A tyrosine sits on a loop of Protein E6, with a ring to pack against and a hydroxyl and backbone that can accept or donate hydrogen bonds. How should a nanobody meet it and its neighbours?

The target sequence: MDLPETIRDLCELLEASAESIEIPCYFCKKPLDPQDKHRFSVRDLRLTYKDGKPYGSCSRCTRQAARHERETALHTVPVTLHEIELLEGVGIDRIVLRCTNCLKPLAFTEKLAYAQGGFYAIALGNQKYRAVCRYCMRPDGQA

The starting nanobody: EVQLVESGGGLVQAGGSLRLSCVASGIGANLLQMAWYRQPPGNERDWVATITDRRTTYADSVKGRFTVSRDNAKNTLYLQMNSLEPEDTATYYCWDFLRPIWGQGTLVTVSS

Folding the sequences together gives this model.
């Protein structure tokens, strides 16, 4: 049996609520509070297992990891969503585009706003694309 | 690492003008995809203007009074603010939303 990759699947396996399961952050080791568990799930992030124990990531460490990814990428290339469609051979509805700050997948309406506005995403290589989501367009970086 | 530094804020009388600057520095700095935001005291941040290679757009509240421009040779973004009103009082931020990175802000106070 494969280990659950999401908090939902972990809860289903353990027959328990999300509130009753302690999930530490992989990076800072502090337990995820209920808001962090919610954000982890809506961001479609995957659990990491160490010594059979599940780890997620809290919102602060998620933003730090996203920054680290950008800073260590082999290259960062500005691309339009149209260019992504050409590179990936898919329509805008199928483009996988995650937030540069919080890693949330951009919704269809956010991708449409980027295309209509002529805004750039960044290509990190290895078919990874990032753009700022609507929640991270604020200086405080609230999700 | 890219940094953005705003300057040019200060106290100005209603009806006056002010020009803000945002200097981008560091390896790989550019002004490809930039915006101005402002945060009035005690309020949420408001979008002011966006400039890219393809277009410049403005919030309705500043259209016709504010102009965004850039000097790529100096890596400097400008916000020319004319016909200032007390409601324009805010901390103004430049935003590189490609990377992304925020500037630290410059305060503009418009007195009546």
């Amino acid at each position: 049996m494969d280990l659950p990759e999401t908090i939902r699947d972990l809860c289903e396996l353990l027959e328990a609520s999300a509130e009753s399961i302690e999930i530490p952050c992989y990076f800072c080791k502090k337990p995820l509070d209920p808001q962090d568990k919610h954000r982890f799930s809506v961001r479609d992030l995957r659990l990491t297992y160490k010594d059979g124990k599940p780890y997620g990531s809290c919102s602060r460490c998620t933003r730090q990891a996203a920054r680290h990814e950008r800073e260590t990428a082999l290259h960062t290339v500005p691309v339009t969503l149209h260019e992504i469609e050409l590179l990936e051979g898919v329509g805008i509805d199928r483009i996988v585009l995650r937030c540069t700050n919080c890693l949330k997948p951009l919704a269809f309406t956010e991708k449409l706003a980027y295309a209509q506005g002529g805004f750039y995403a960044i290509a990190l290589g290895n078919q990874k694309y990032r753009a700022v989501c609507r929640y991270c367009m604020r200086p405080d970086g609230q999700a | 690492e890219v940094q953005l530094v705003e300057s040019g804020g200060g106290l100005v009388q209603a009806g006056g003008s002010l020009r803000l600057s945002c200097v981008a520095s560091g390896i790989g700095a550019n002004l490809l995809q930039m915006a101005w935001y402002r945060q009035p005291p005690g309020n949420e941040r408001d979008w002011v203007a966006t400039i890219t290679d393809r277009r410049t757009t403005y919030a309705d509240s500043v259209k016709g009074r504010f102009t965004v421009s850039r000097d790529n040779a100096k890596n400097t973004l400008y916000l020319q603010m004319n016909s200032l009103e007390p409601e324009d009082t805010a901390t103004y931020y430049c935003w590189d939303f490609l990377r992304p990175i925020w500037g630290q802000g410059t305060l503009v106070t418009v007195s009546s």

Structures and outcomes here are computed rather than measured, with each change judged by how a model rates the predicted interface. Numbering runs sequentially along each chain, not by an antibody scheme.

That tyrosine is target Y120, initially met by binder L32, Q33 and L98. Nearby, binder W95 and F97 in CDR3 cover target F119, V132 and M137. Every change is made in the binder, on the best design so far, called the reference.

What happens with T52->I + F97->D + P100->I?

Result: The modelled interaction gets much weaker, and no reliable pose emerges. Binder T52 in CDR2 and F97 both lay against target F119, and P100 in CDR3 against target V132. Burying a charged aspartate here may be costly, but the three changes cannot be separated.

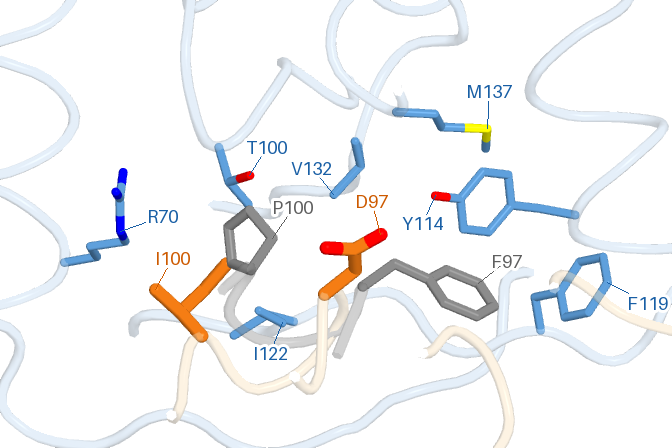
P100->I and F97->D, with old side chains gray, new ones orange, and target residues including F119, V132 and M137 blue. Each close-up shows one of several predicted models, with close polar atoms joined by dashes; the text goes by what most predictions agree on, which may be fewer bonds.

How does CDR3 respond to W95->V + L98->I?

Result: The pair scores below the reference. Valine does not keep the tryptophan's contacts with target V132 and M137, probably for lack of reach. Isoleucine retains target P78, Y120 and I122 but drops A121, and binder F97 leaves target F119.

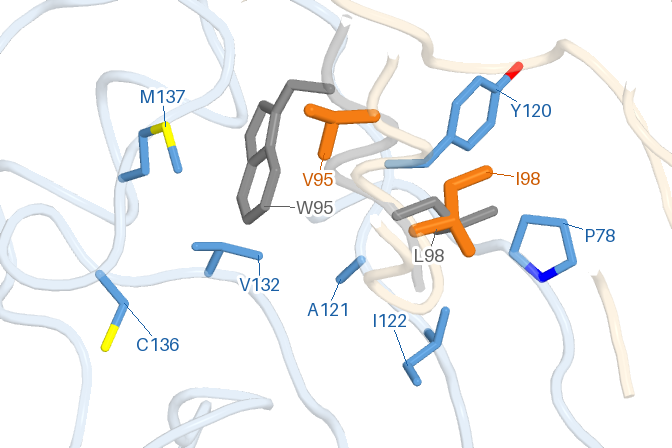
L98->I and W95->V among target P78, Y120, I122, V132 and M137.

And L98->V alone?

Result: It is predicted to diminish binding sharply. The leucine spanned target P78, Y120, A121 and I122, and with valine the binder cannot be placed with confidence. In this design, the pose may depend on the longer side chain.

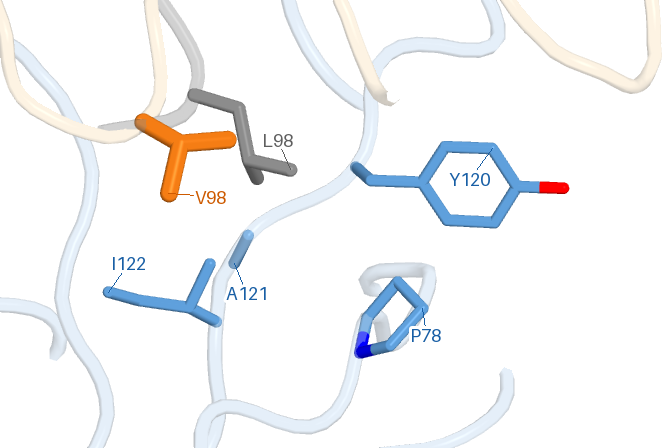
L98->V beside target P78, Y120, A121 and I122.

What if CDR2 trades two charges for leucines, with D53->L + R54->L?

Result: The variant falls far below the reference, with no dependable pose. Binder D53 only grazed target Y120, as R54 did target G118, so these contacts do not explain the size of the loss.

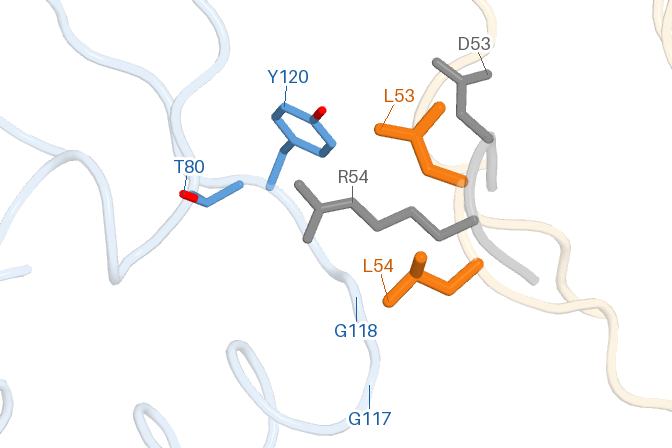
R54->L and D53->L near target T80, G117, G118 and Y120.

What does F97->N do in CDR3?

Result: The modelled interaction gets stronger, and this becomes the reference. The phenylalanine pressed on target F119 and M137, whereas asparagine only brushes target Y114, Y120, V132 and M137. Binder D53 now rests on target Y120, while L98 leaves target P78. A smaller, neutral polar residue may let the loops settle more comfortably.

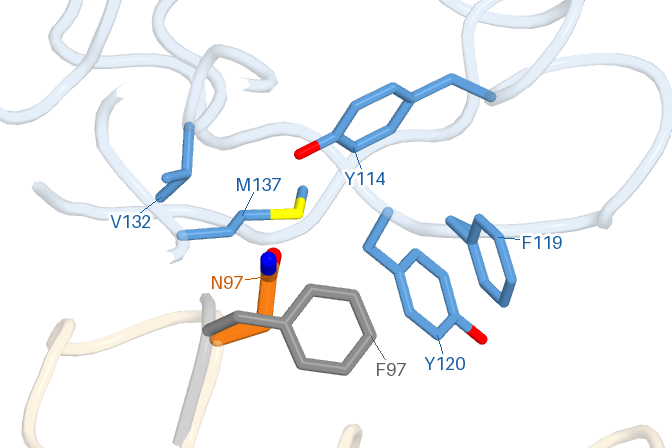
F97->N amid target Y114, F119, Y120, V132 and M137.

Where does L32->R + R55->K lead?

Result: It is predicted to diminish binding. In CDR1, arginine gives up the leucine's packing on target P78 and Y120 and just reaches T76. In CDR2, lysine lies on target Y120, where R55 had skimmed target residues 116 to 118. The pose shifts, and gains such as a salt bridge from binder E1 to target R67 apparently fail to offset losses that include binder D53's hydrogen bond to target Y120.

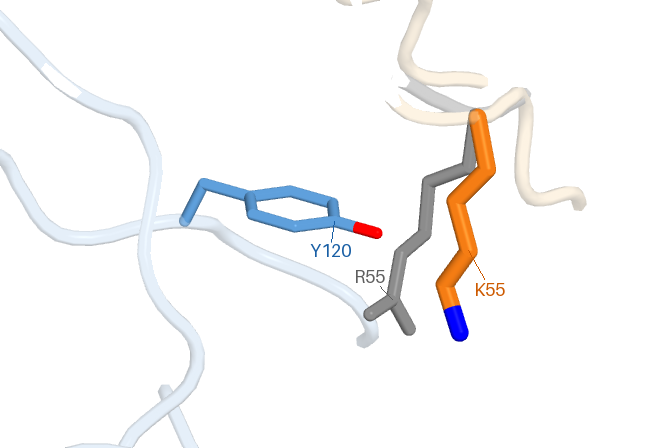
R55->K beside target Y120, with the old binder laid onto the new pose.

What about D53->P + R55->H + L98->V?

Result: The trio scores above the reference and is carried forward. In a shifted pose, binder H55 takes over D53's hydrogen bond and packing with target Y120, and P53 lightly meets target P78. V98 keeps target I122 but not Y120, while binder T52 gains target Y120 and framework Y37 gains target M137. No single change can take the credit, but the valine that fared badly alone is accommodated in this new setting.

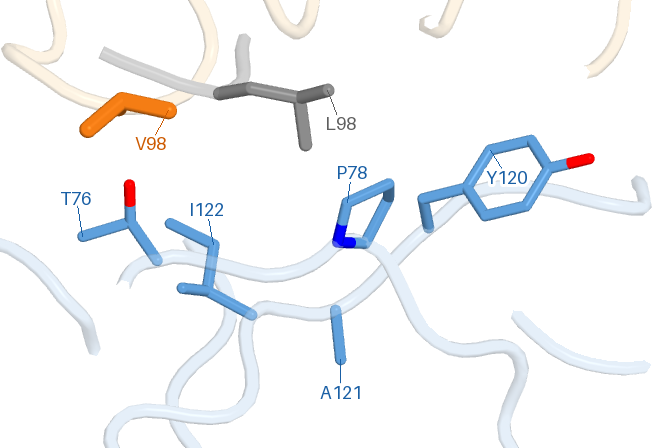
L98->V with target T76, P78, Y120, A121 and I122.

How does R99->T in CDR3 fare?

Result: The modelled interaction weakens. Both residues hydrogen-bond to target R70 through the backbone, and binder I27 even adds a backbone bond to target R67. The contacts leave this loss unexplained.

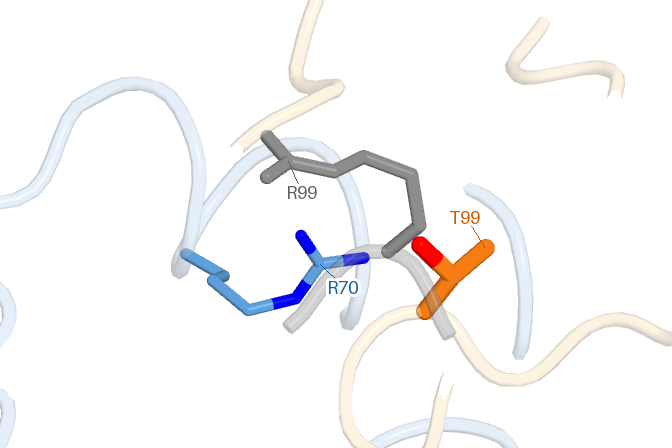
R99->T next to target R70.

What follows from T52->S + P100->L?

Result: A large drop in predicted binding. Serine, lacking threonine's methyl group, keeps target Y120 but loses P78. Leucine keeps target N101 and V132 but loses Q142. Binder W95, V98 and R99 also let go of target V132, I122 and R70 respectively, despite new contacts around target G117. Proline may have been bracing CDR3, though either change could contribute.

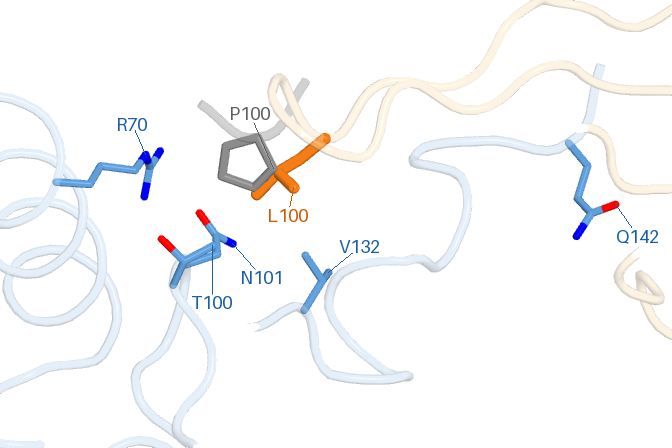
P100->L among target R70, T100, N101, V132 and Q142.

Which way does L32->M + T52->P go?

Result: It scores about level with the reference, which stays. Methionine reaches target P78, where leucine only grazed T76, while proline keeps target Y120 but gives up the threonine's contact with P78. The gain and loss may cancel.

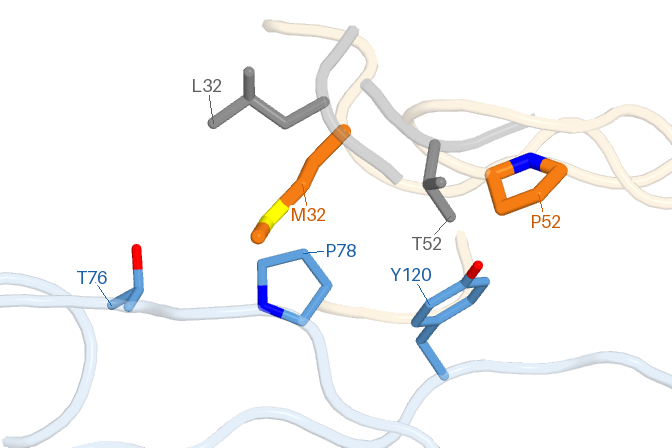
L32->M and T52->P near target T76, P78 and Y120.

What do we expect from Q33->N + V98->L?

Result: The modelled interaction becomes far weaker. Binder position 33 remains only loosely in touch with target Y120 and I122. Leucine keeps target I122 and adds T76 and a backbone hydrogen bond to R70. Nothing in these contacts accounts for the decline, so added contacts are no guarantee of improvement.

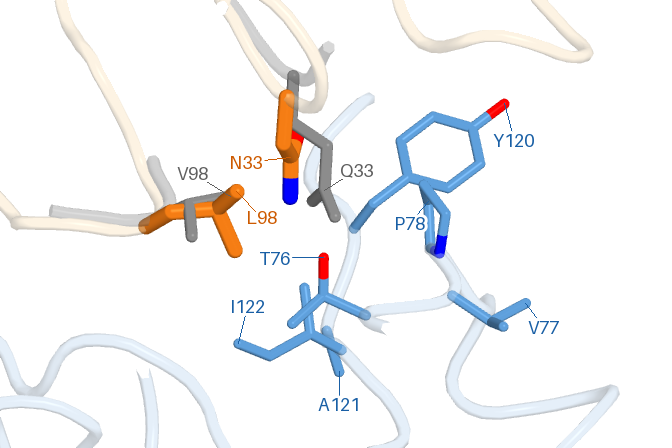
V98->L and Q33->N beside target T76, P78, Y120 and I122.

How does CDR3 take N97->W + R99->Q?

Result: The pair lands far below the reference. Glutamine preserves the backbone bond to target R70. Tryptophan replaces asparagine's light touch with packing on target Y114, F119, V132 and M137, and the pose shifts. Its bulk may push the binder into a poorer arrangement, although this trial does not isolate it.

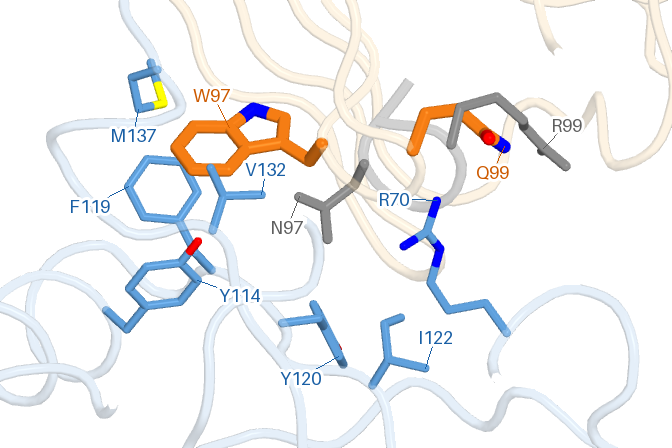
N97->W and R99->Q with target R70, Y114, F119, V132 and M137.

What comes of L32->K + R99->N?

Result: It is predicted to boost binding, and both changes join the reference. Lysine hydrogen-bonds to target T76, which leucine scarcely reached, while asparagine loses the backbone bond to target R70. Binder P100 moves from target N101 to target T100. A polar partner plausibly suits T76, and removing a positive charge near R70 may also help.

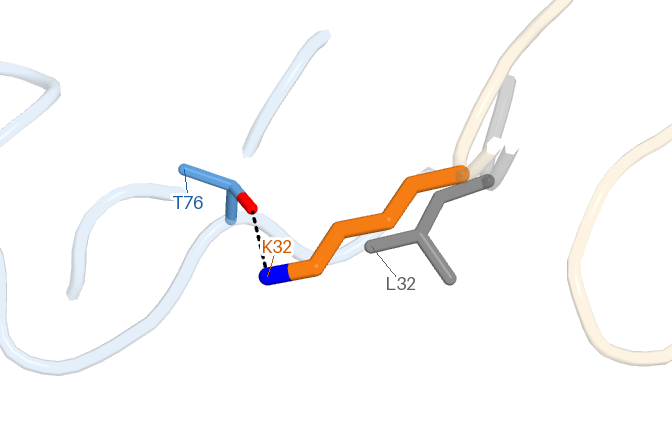
L32->K beside target T76.

What happens with T52->Y + N97->Y + N99->L?

Result: Predicted binding diminishes greatly, and the pose becomes uncertain. In the reference, binder T52 fits against target P78 and Y120, N97 hydrogen-bonds to the Y120 backbone, and N99 skims target R70. Two large rings may simply not fit.

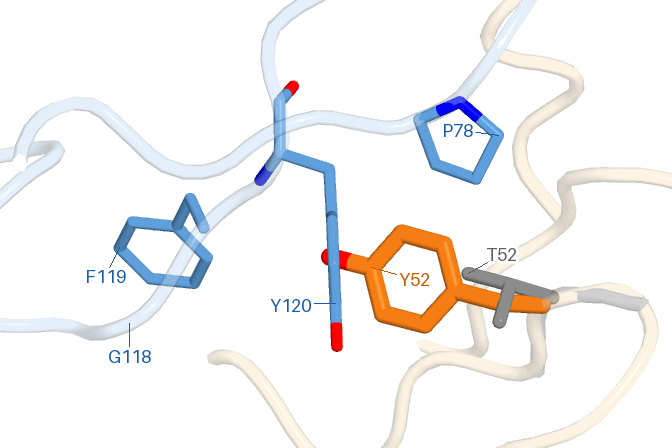
T52->Y near target P78, G118, F119 and Y120, with the variant laid onto the earlier design's pose.

And P100->N by itself?

Result: It scores below the reference. The proline's packing on target T100 and V132 gives way to a hydrogen bond with the backbone of target C136. The pose shifts, binder K32 loses its bond to target T76, and Q33 moves from target P78 to F119 and Y120. The compact, rigid ring seems to suit this spot better than an amide.

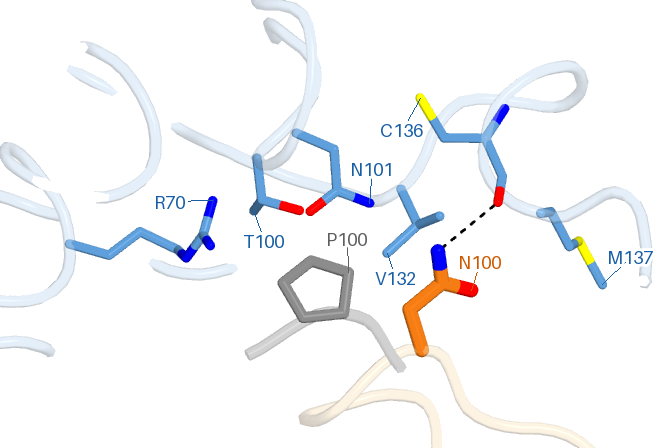
P100->N among target T100, N101, V132, C136 and M137.

What is the effect of Q33->R + H55->N + N97->I?

Result: The modelled interaction is much weaker, with no trustworthy pose. Binder Q33 lay on target P78, and H55 was by now just brushing target Y120. Isoleucine has no polar side chain to offer the Y120 backbone, which is one possible cause among the three changes.

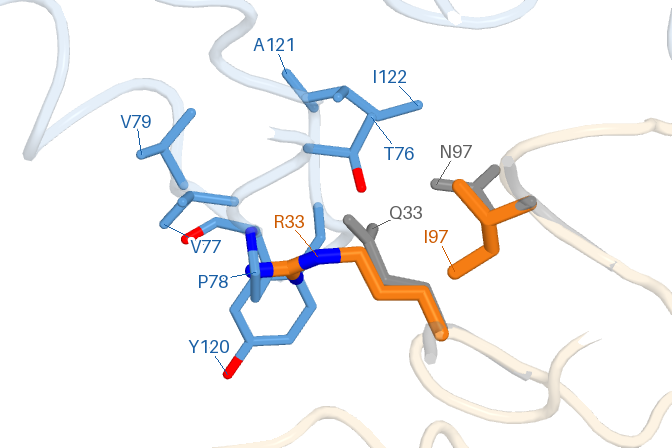
Q33->R and N97->I near target P78, Y120 and I122, with the variant laid onto the earlier design's pose.

The best design overall carries L32->K + D53->P + R55->H + F97->N + L98->V + R99->N. It scores far above the start, and its interface is predicted with confidence.

Its sequence: EVQLVESGGGLVQAGGSLRLSCVASGIGANLKQMAWYRQPPGNERDWVATITPRHTTYADSVKGRFTVSRDNAKNTLYLQMNSLEPEDTATYYCWDNVNPIWGQGTLVTVSS

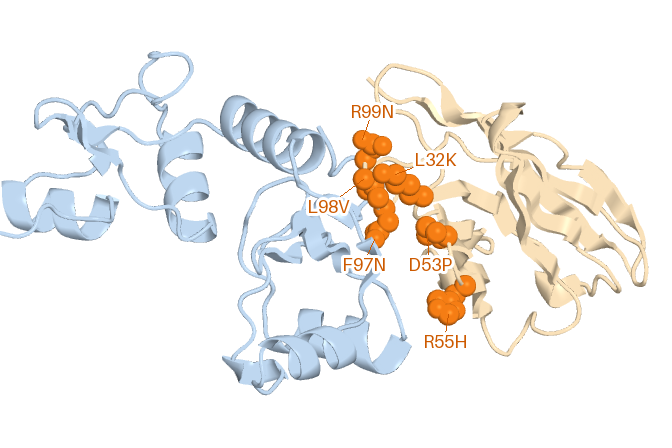
The final complex, with the target pale blue, the binder pale orange, and side chains that differ from the start as orange spheres.

So what does this target want? The predictions favor compact side chains around target P78 and Y120, supplied by binder T50, T52 and P53, with Q33 alongside. They favor a small, neutral amide at binder position 97, the only gain isolated by a single change, which ends up bonded to the backbone of target Y120. Binder K32 offers target T76 a hydrogen bond and V98 rests on target T76 and I122, though both arrived with other changes and the valine depends on its setting.

Across target V132, M137 and P139, the favored design spreads the aromatic rings of binder W95, Y37 and W102, supported by R45 and a proline at 100, while binder W47 covers target F119. The predictions argue against replacing that proline or putting threonine at 99. Less directly, since the evidence comes from combined changes, they also discourage shrinking W95, replacing Q33, or giving position 97 a bulky or charged side chain.